Student: A phenylalanine on one of the target's helices sits amid the site, flanked by aliphatic side chains, acids and a loop. The target is a two-component system response regulator from Oxalobacteraceae, possibly just one domain of it, and the binder is an antibody Fv.

Target: MSDLQKIQILLAEDTQSDAEATLLALKEVGLASNVVWVKDGQEVLDYVFCTGPFIGRVGGVPTLIMLDLKMPKVNGLDVLKILKTTEKTRFIPIIMLTSSAEEPDITYCYEYGVNNYIVKPVLPVKFAEEVSRAGFYWNLLNRSPAMA

Starting design: VH: DVQLQESGPSLVKPSQTLSLTCSVTGDSVTESVISWIRKFPGNRLEYMGYVKYENEPKYNPSLKSRISITRDTSKNQYYLDLNSVTTEDTATYYCANEGGEYWGQGTLVTVSA VL: DIVLTQSPATLSVTPGNSVSLSCRASQSDEVPVHWYQQKSHESPRLLIKYDFLLESGIPSRFRGRGRGTRFRLSINSVETEDFGMYFCQQITGNPITFGGGTKLEIK

Predicted structure:
């Protein structure tokens, strides 16, 4: 009961069709039951930190963030910088979403310790592969991102 | 393009209730969460509390026994009541959206016999 | 309550010089801060969200940074319109709290 409710994916994607494709992929792998979709980088930060329209939100930090690299207001790199430099959020697993494997800003993600990405559209098999590579599976099973 | 304005009395006697209104105008960007903040003489800011769209207020624990924050959804107005005031409640009172992007101009309330 | 200690309380500067304002949180599990400016006879103005993010319309001479419980606001080449009070705000504690402020004044 409570364990299923604790798997929270935050999807940050400004494009409707890309978000719908990702949600379908998550549904196919059985992870769509508790997904929150936000449309820009400021909403990501407001959600994670429980501020602005999300003040009073309970439920803690997301289990996984799927973060579009290009978004309005606050782009994905700025979001990544804030999350990875903040003690309470730096351990949240992040998978970057990009339109191209040749995207130059992907190299900046490595600077913040994030080397997991999916080229859109998000397909179920690619999501499962990247979750396995990122160790997200262990976070879901163990509930402890700090195991050294 | 969002405007907030505080209104109410500028002088309140000790032991009375301070009552203020925040009126919100502008486009649909208005947040459903309005906060009250006060600034004391000497420039100290105190967050007093907020009310969310579902009329679920949350108060600073230091004020919880004396404060009420409510809203009228039909008028886009938000209300602050502070009971049993003393001279220590003399401050400039502001309303703001919770994110802090929009503030009213502030209203000075003096509590004096 | 999370206490934010701002220093110095007053900072005198000649226009054109650069300054740095400090904000320190009382607890080590602190989260990002916001920064506000308040000029004489005006309401607070949001400058920076989440340590680093400059609000729309705020000049790029303002820059924020934060690590752990220590936060700083820098102003490169202070202009005459920059004089006034500066406040940091923590956003996740209960209650939400502000620092005591730094007054930036002309030297």

How should I read what follows?

Tutor: Every structure and binding effect here is inferred by computation, not observed. H: and L: mark the antibody's heavy and light chains, each numbered sequentially, and unprefixed residues, like that phenylalanine, Phe49, are the target's. Each round edits the parent, the best design so far.

Student: The first round is L:Tyr50→Arg. This CDR-L2 tyrosine packs against Leu45, Phe49 and Ile82, and hydrogen-bonds to Asp46, Thr51 and the Leu45 backbone. What happens?

Tutor: The variant is far inferior by the score, so the parent stays. No reliable pose emerges. Arginine might pair with Asp46, but it probably cannot replace a flat ring among hydrophobic neighbours.

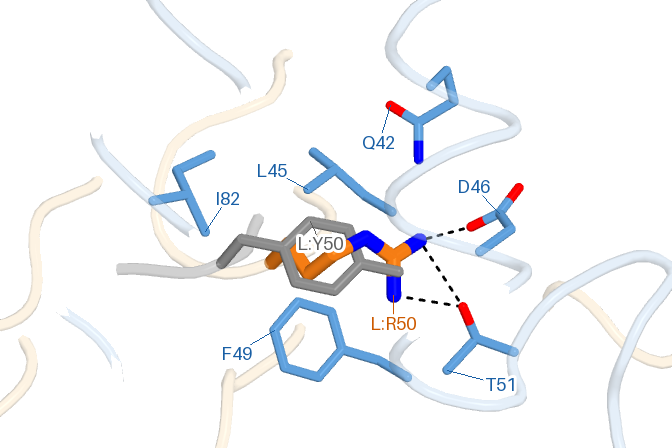
L:Tyr50→Arg near Gln42, Leu45, Asp46, Phe49, Thr51 and Ile82, with the old side chain gray, the new one orange and target residues blue. Dashes in these pictures mark polar contacts in a single prediction; the text counts only contacts that most of the models share.

Student: What about L:Tyr50→Asp, with the opposite charge among those same neighbours?

Tutor: By the model, it is much less likely to bind, and it is dropped. Its placement is uncertain. Aspartate is presumably too short for the packing and brings negative charge toward Asp46.

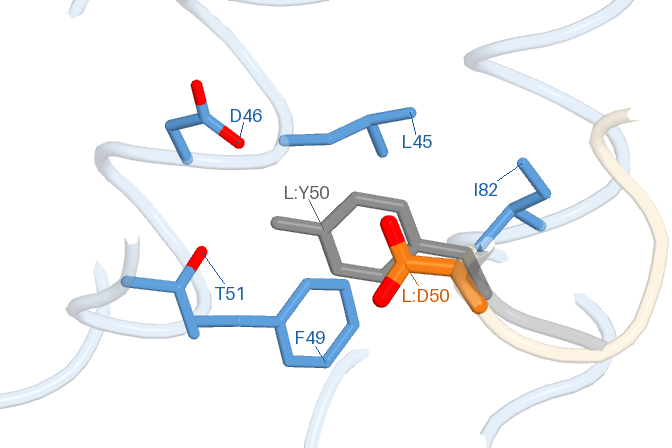
L:Tyr50→Asp laid onto the parent's pose, with Leu45, Asp46, Phe49, Thr51 and Ile82.

Student: L:Glu30→Gly alters a CDR-L1 residue with no steady target contact. How does it fare?

Tutor: It is superior by the score and becomes the parent. The glycine grazes Thr86, Glu87 and Lys88. Removing an acid near Glu87 may ease repulsion, and a flexible backbone may settle closer to that loop.

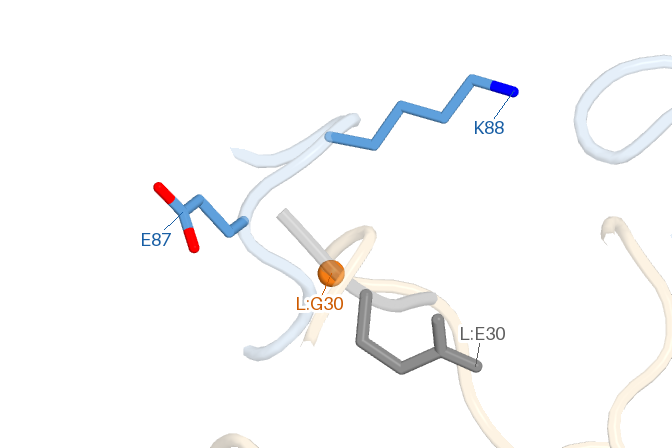
L:Glu30→Gly beside Glu87 and Lys88.

Student: Next is L:Tyr50→Leu + L:Leu53→Val. The tyrosine still meets Leu45, Phe49, Ile82, Asp46 and Thr51, while the leucine rests on Val74, Asp78 and Ile82.

Tutor: The pair is far inferior by the score and is set aside. The model cannot place it with confidence. Both side chains shrink, which could loosen the packing around Ile82, but this round cannot apportion blame.

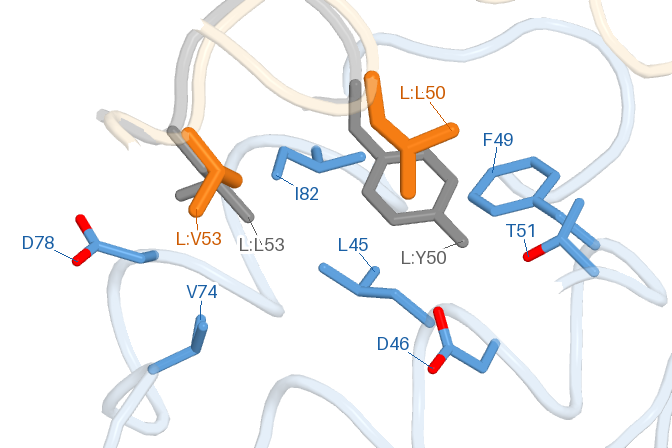
L:Tyr50→Leu + L:Leu53→Val laid onto the parent's pose, with Leu45, Asp46, Phe49, Thr51, Val74, Asp78 and Ile82.

Student: And H:Val33→Thr + L:Phe52→Trp? The CDR-H1 valine brushes Gly52, Pro53 and Ile55, and the CDR-L2 phenylalanine leans on Lys81.

Tutor: Binding is much less likely, by the model, so we keep the parent. There is no dependable pose to inspect. Tryptophan may be too bulky, or threonine too polar beside Ile55; neither is tested alone.

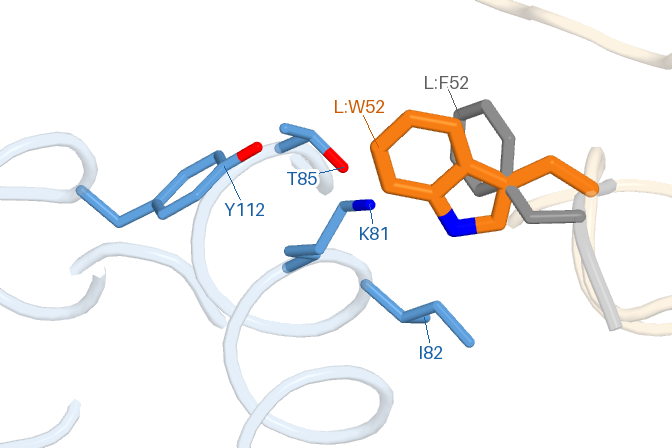
L:Phe52→Trp with Lys81, Ile82, Thr85 and Tyr112.

Student: L:Val31 in CDR-L1 packs against Phe49. What does L:Val31→Met do?

Tutor: The two designs are about level by the score, and valine stays. Methionine keeps the Phe49 contact and also reaches Lys88. The position seems to tolerate a longer hydrophobic chain without profiting from it.

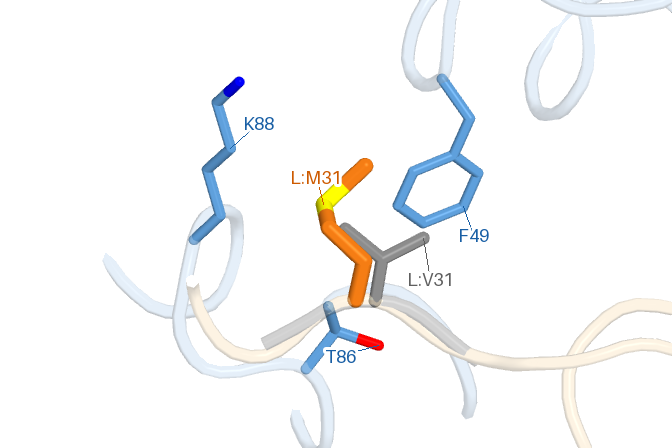
L:Val31→Met with Phe49, Thr86 and Lys88.

Student: How about L:Tyr50→Glu, replacing the ring's packing on Leu45, Phe49 and Ile82 and its bonds to Asp46 and Thr51?

Tutor: By the score it is far inferior, and it goes no further. Again no pose is trustworthy. Glutamate reaches farther than aspartate, but likely shares its problems: no ring, and a charge ill suited to this patch.

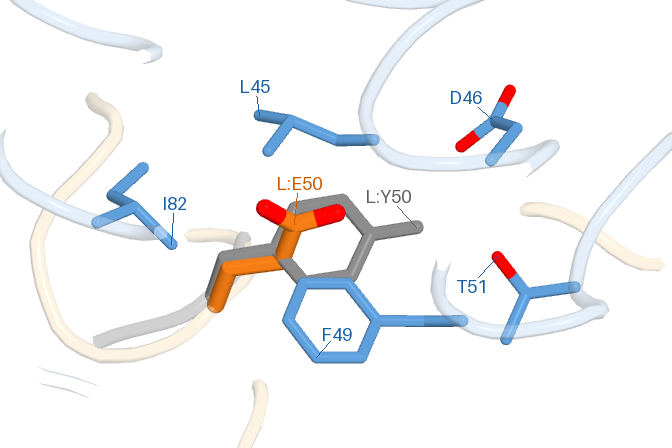
L:Tyr50→Glu laid onto the parent's pose, with Leu45, Asp46, Phe49, Thr51 and Ile82.

Student: Now L:Lys49→Met + L:Ile91→Asp. The framework lysine forms a salt bridge with Asp46, and the CDR-L3 isoleucine touches Thr51.

Tutor: This design is less likely to bind, by the model, and the parent stands. Methionine packs against Gln42, and aspartate still touches Thr51. H:Glu98 trades its Ile55 contact for Pro53, and L:Val31 loses Phe49. The missing salt bridge or the added acid could each be responsible.

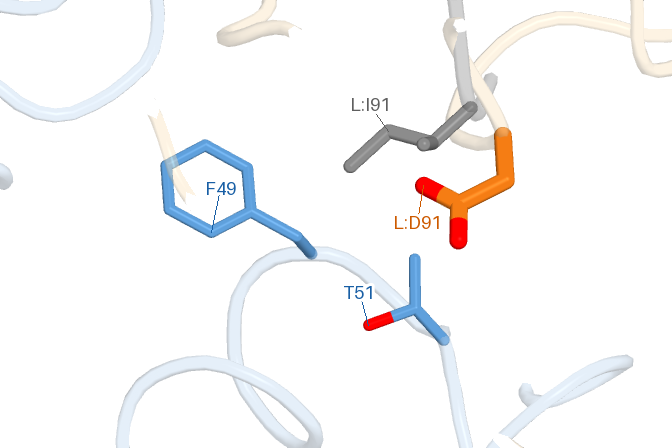
L:Ile91→Asp with Phe49 and Thr51.

Student: What of L:Tyr50→Leu alone, against Leu45, Phe49 and Ile82, where the hydroxyl bonds to Asp46 and Thr51?

Tutor: It comes out far inferior by the score, so tyrosine remains. The model finds no convincing pose. Hydrophobicity alone appears insufficient, pointing to the ring's shape, its hydroxyl or both. This edit could also account for the earlier result with L:Leu53→Val.

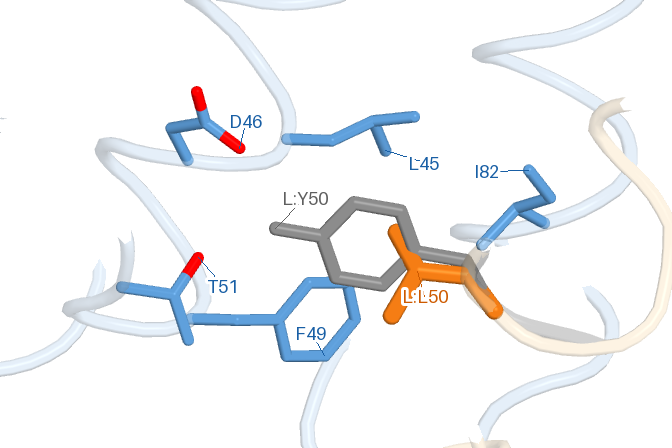
L:Tyr50→Leu laid onto the parent's pose, with Leu45, Asp46, Phe49, Thr51 and Ile82.

Student: In CDR-H3, H:Glu98 lies against Gly52 and Ile55. How does H:Glu98→Ser compare?

Tutor: By the model, it is more likely to bind, and it is carried forward. Serine retains both contacts and adds a hydrogen bond to the Gly52 backbone. A short hydroxyl side chain can donate to a backbone carbonyl, as a carboxylate cannot, which may explain the gain.

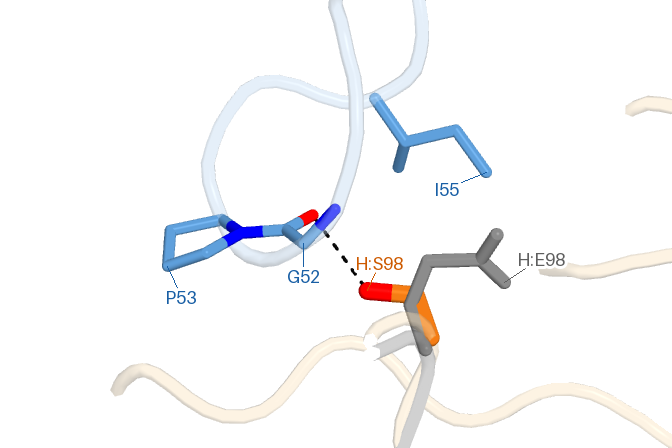
H:Glu98→Ser with Gly52, Pro53 and Ile55.

Student: L:Pro32→Met changes a CDR-L1 proline that nestles against Phe49 and Thr86. The result?

Tutor: Far inferior by the score, so proline is kept. The complex has no well-defined pose. Methionine may crowd the spot, or the loop may need proline's rigidity.

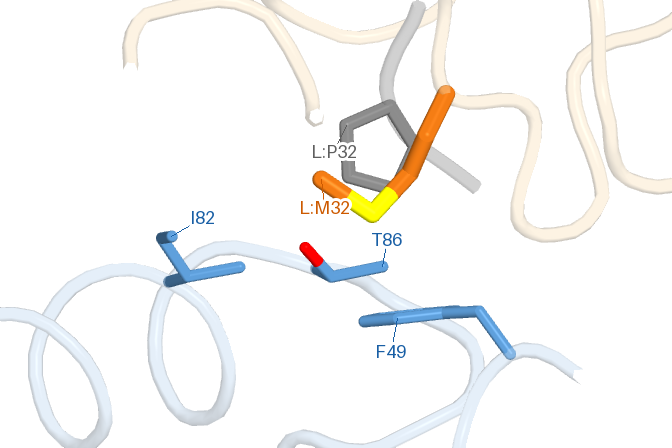
L:Pro32→Met with Phe49, Ile82 and Thr86.

Student: Then L:Tyr50→Arg + L:Phe52→Leu, replacing the ring beside Leu45, Asp46, Phe49, Thr51 and Ile82, and the ring on Lys81?

Tutor: The model makes this pair much less likely to bind, and it is discarded. Its pose is unresolved. The arginine alone did similar damage, so we learn little about the leucine.

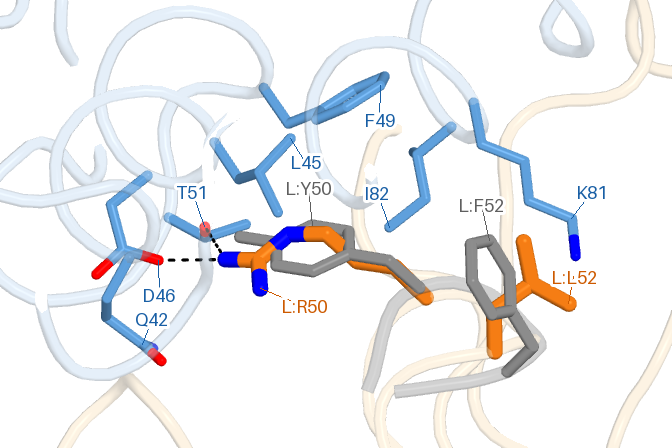
L:Tyr50→Arg + L:Phe52→Leu with Gln42, Leu45, Asp46, Phe49, Thr51, Lys81 and Ile82.

Student: And L:Pro32→Ala, a small residue where proline meets Phe49 and Thr86?

Tutor: That is far inferior by the score, leaving the parent unchanged. Alanine touches Phe49 but not Thr86. L:Ile91 gains a Phe49 contact, but L:Val31 loses its own, and a backbone hydrogen bond between L:Gly30 and Lys88 disappears. Since both larger and smaller replacements suffer, proline probably holds the loop in shape.

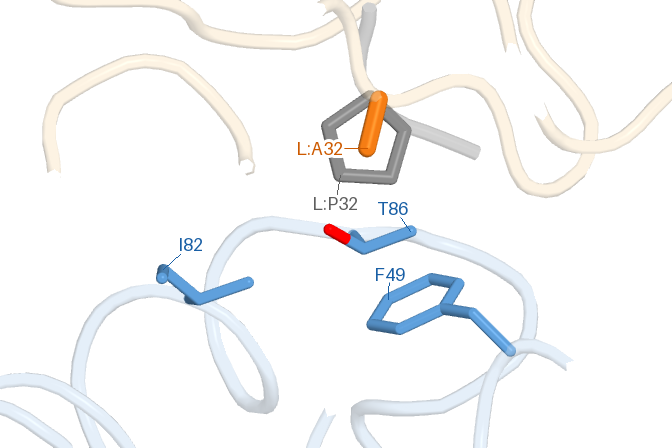
L:Pro32→Ala with Phe49, Ile82 and Thr86.

Student: What about H:Pro57→Lys + H:Gly99→Asn? The CDR-H2 proline makes no steady contact, and the CDR-H3 glycine only skims Gly52.

Tutor: Together they are superior by the score and give the new parent. Asparagine hydrogen-bonds to Asp46 and the Gly52 backbone, while the lysine makes no lasting contact. L:Tyr50 swaps its Asp46 bond for Gln42, which L:Lys49 also bonds to. H:Lys52 gains packing on Ile55, and H:Ser98 loses its packing on Gly52 and Ile55. The amide bridging helix and loop is a plausible cause, but neither edit is isolated.

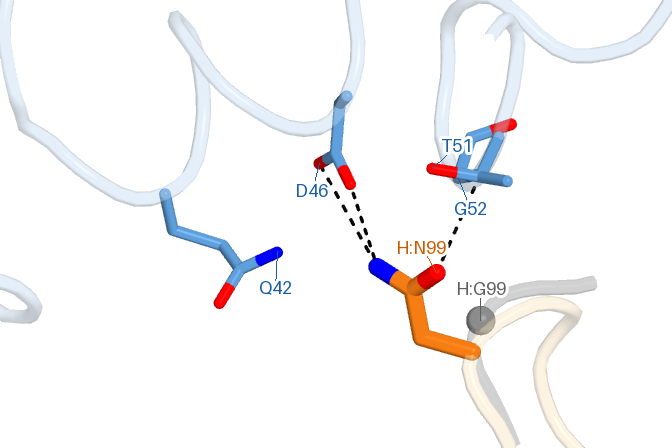
H:Gly99→Asn with Gln42, Asp46, Thr51 and Gly52.

Student: Which design is best overall?

Tutor: That one, carrying L:Glu30→Gly + H:Glu98→Ser + H:Pro57→Lys + H:Gly99→Asn. It is far superior to the start by the score, and its interface is predicted with confidence.

Final design: VH: DVQLQESGPSLVKPSQTLSLTCSVTGDSVTESVISWIRKFPGNRLEYMGYVKYENEKKYNPSLKSRISITRDTSKNQYYLDLNSVTTEDTATYYCANSNGEYWGQGTLVTVSA VL: DIVLTQSPATLSVTPGNSVSLSCRASQSDGVPVHWYQQKSHESPRLLIKYDFLLESGIPSRFRGRGRGTRFRLSINSVETEDFGMYFCQQITGNPITFGGGTKLEIK

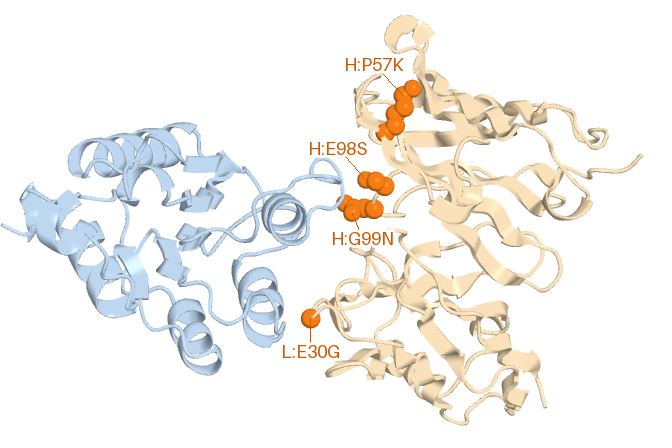
The whole final complex, with the target pale blue, the binder pale orange and side chains that differ from the start as orange spheres.

Student: So what does this target want from a binder?

Tutor: The predictions favor tyrosine at L:50, lying against Leu45, Phe49 and Ile82 with a polar partner for its hydroxyl. Around Phe49 they favor proline at L:32 and a hydrophobic residue at L:31, with glycine at L:30 beside the Lys88 backbone. L:Phe52 and L:Leu53 extend the packing over Ile82, and H:Val33 and H:Tyr50 cover Ile55, though none is tested singly.

Near the Gly52 backbone and Asp46, the model prefers small, neutral hydrogen-bond donors: serine at H:98 and, less certainly, asparagine at H:99. It argues against charged residues or leucine at L:50, replacing L:Pro32, glutamate at L:30 or H:98, and changing L:Lys49 to methionine while putting an acid at L:91.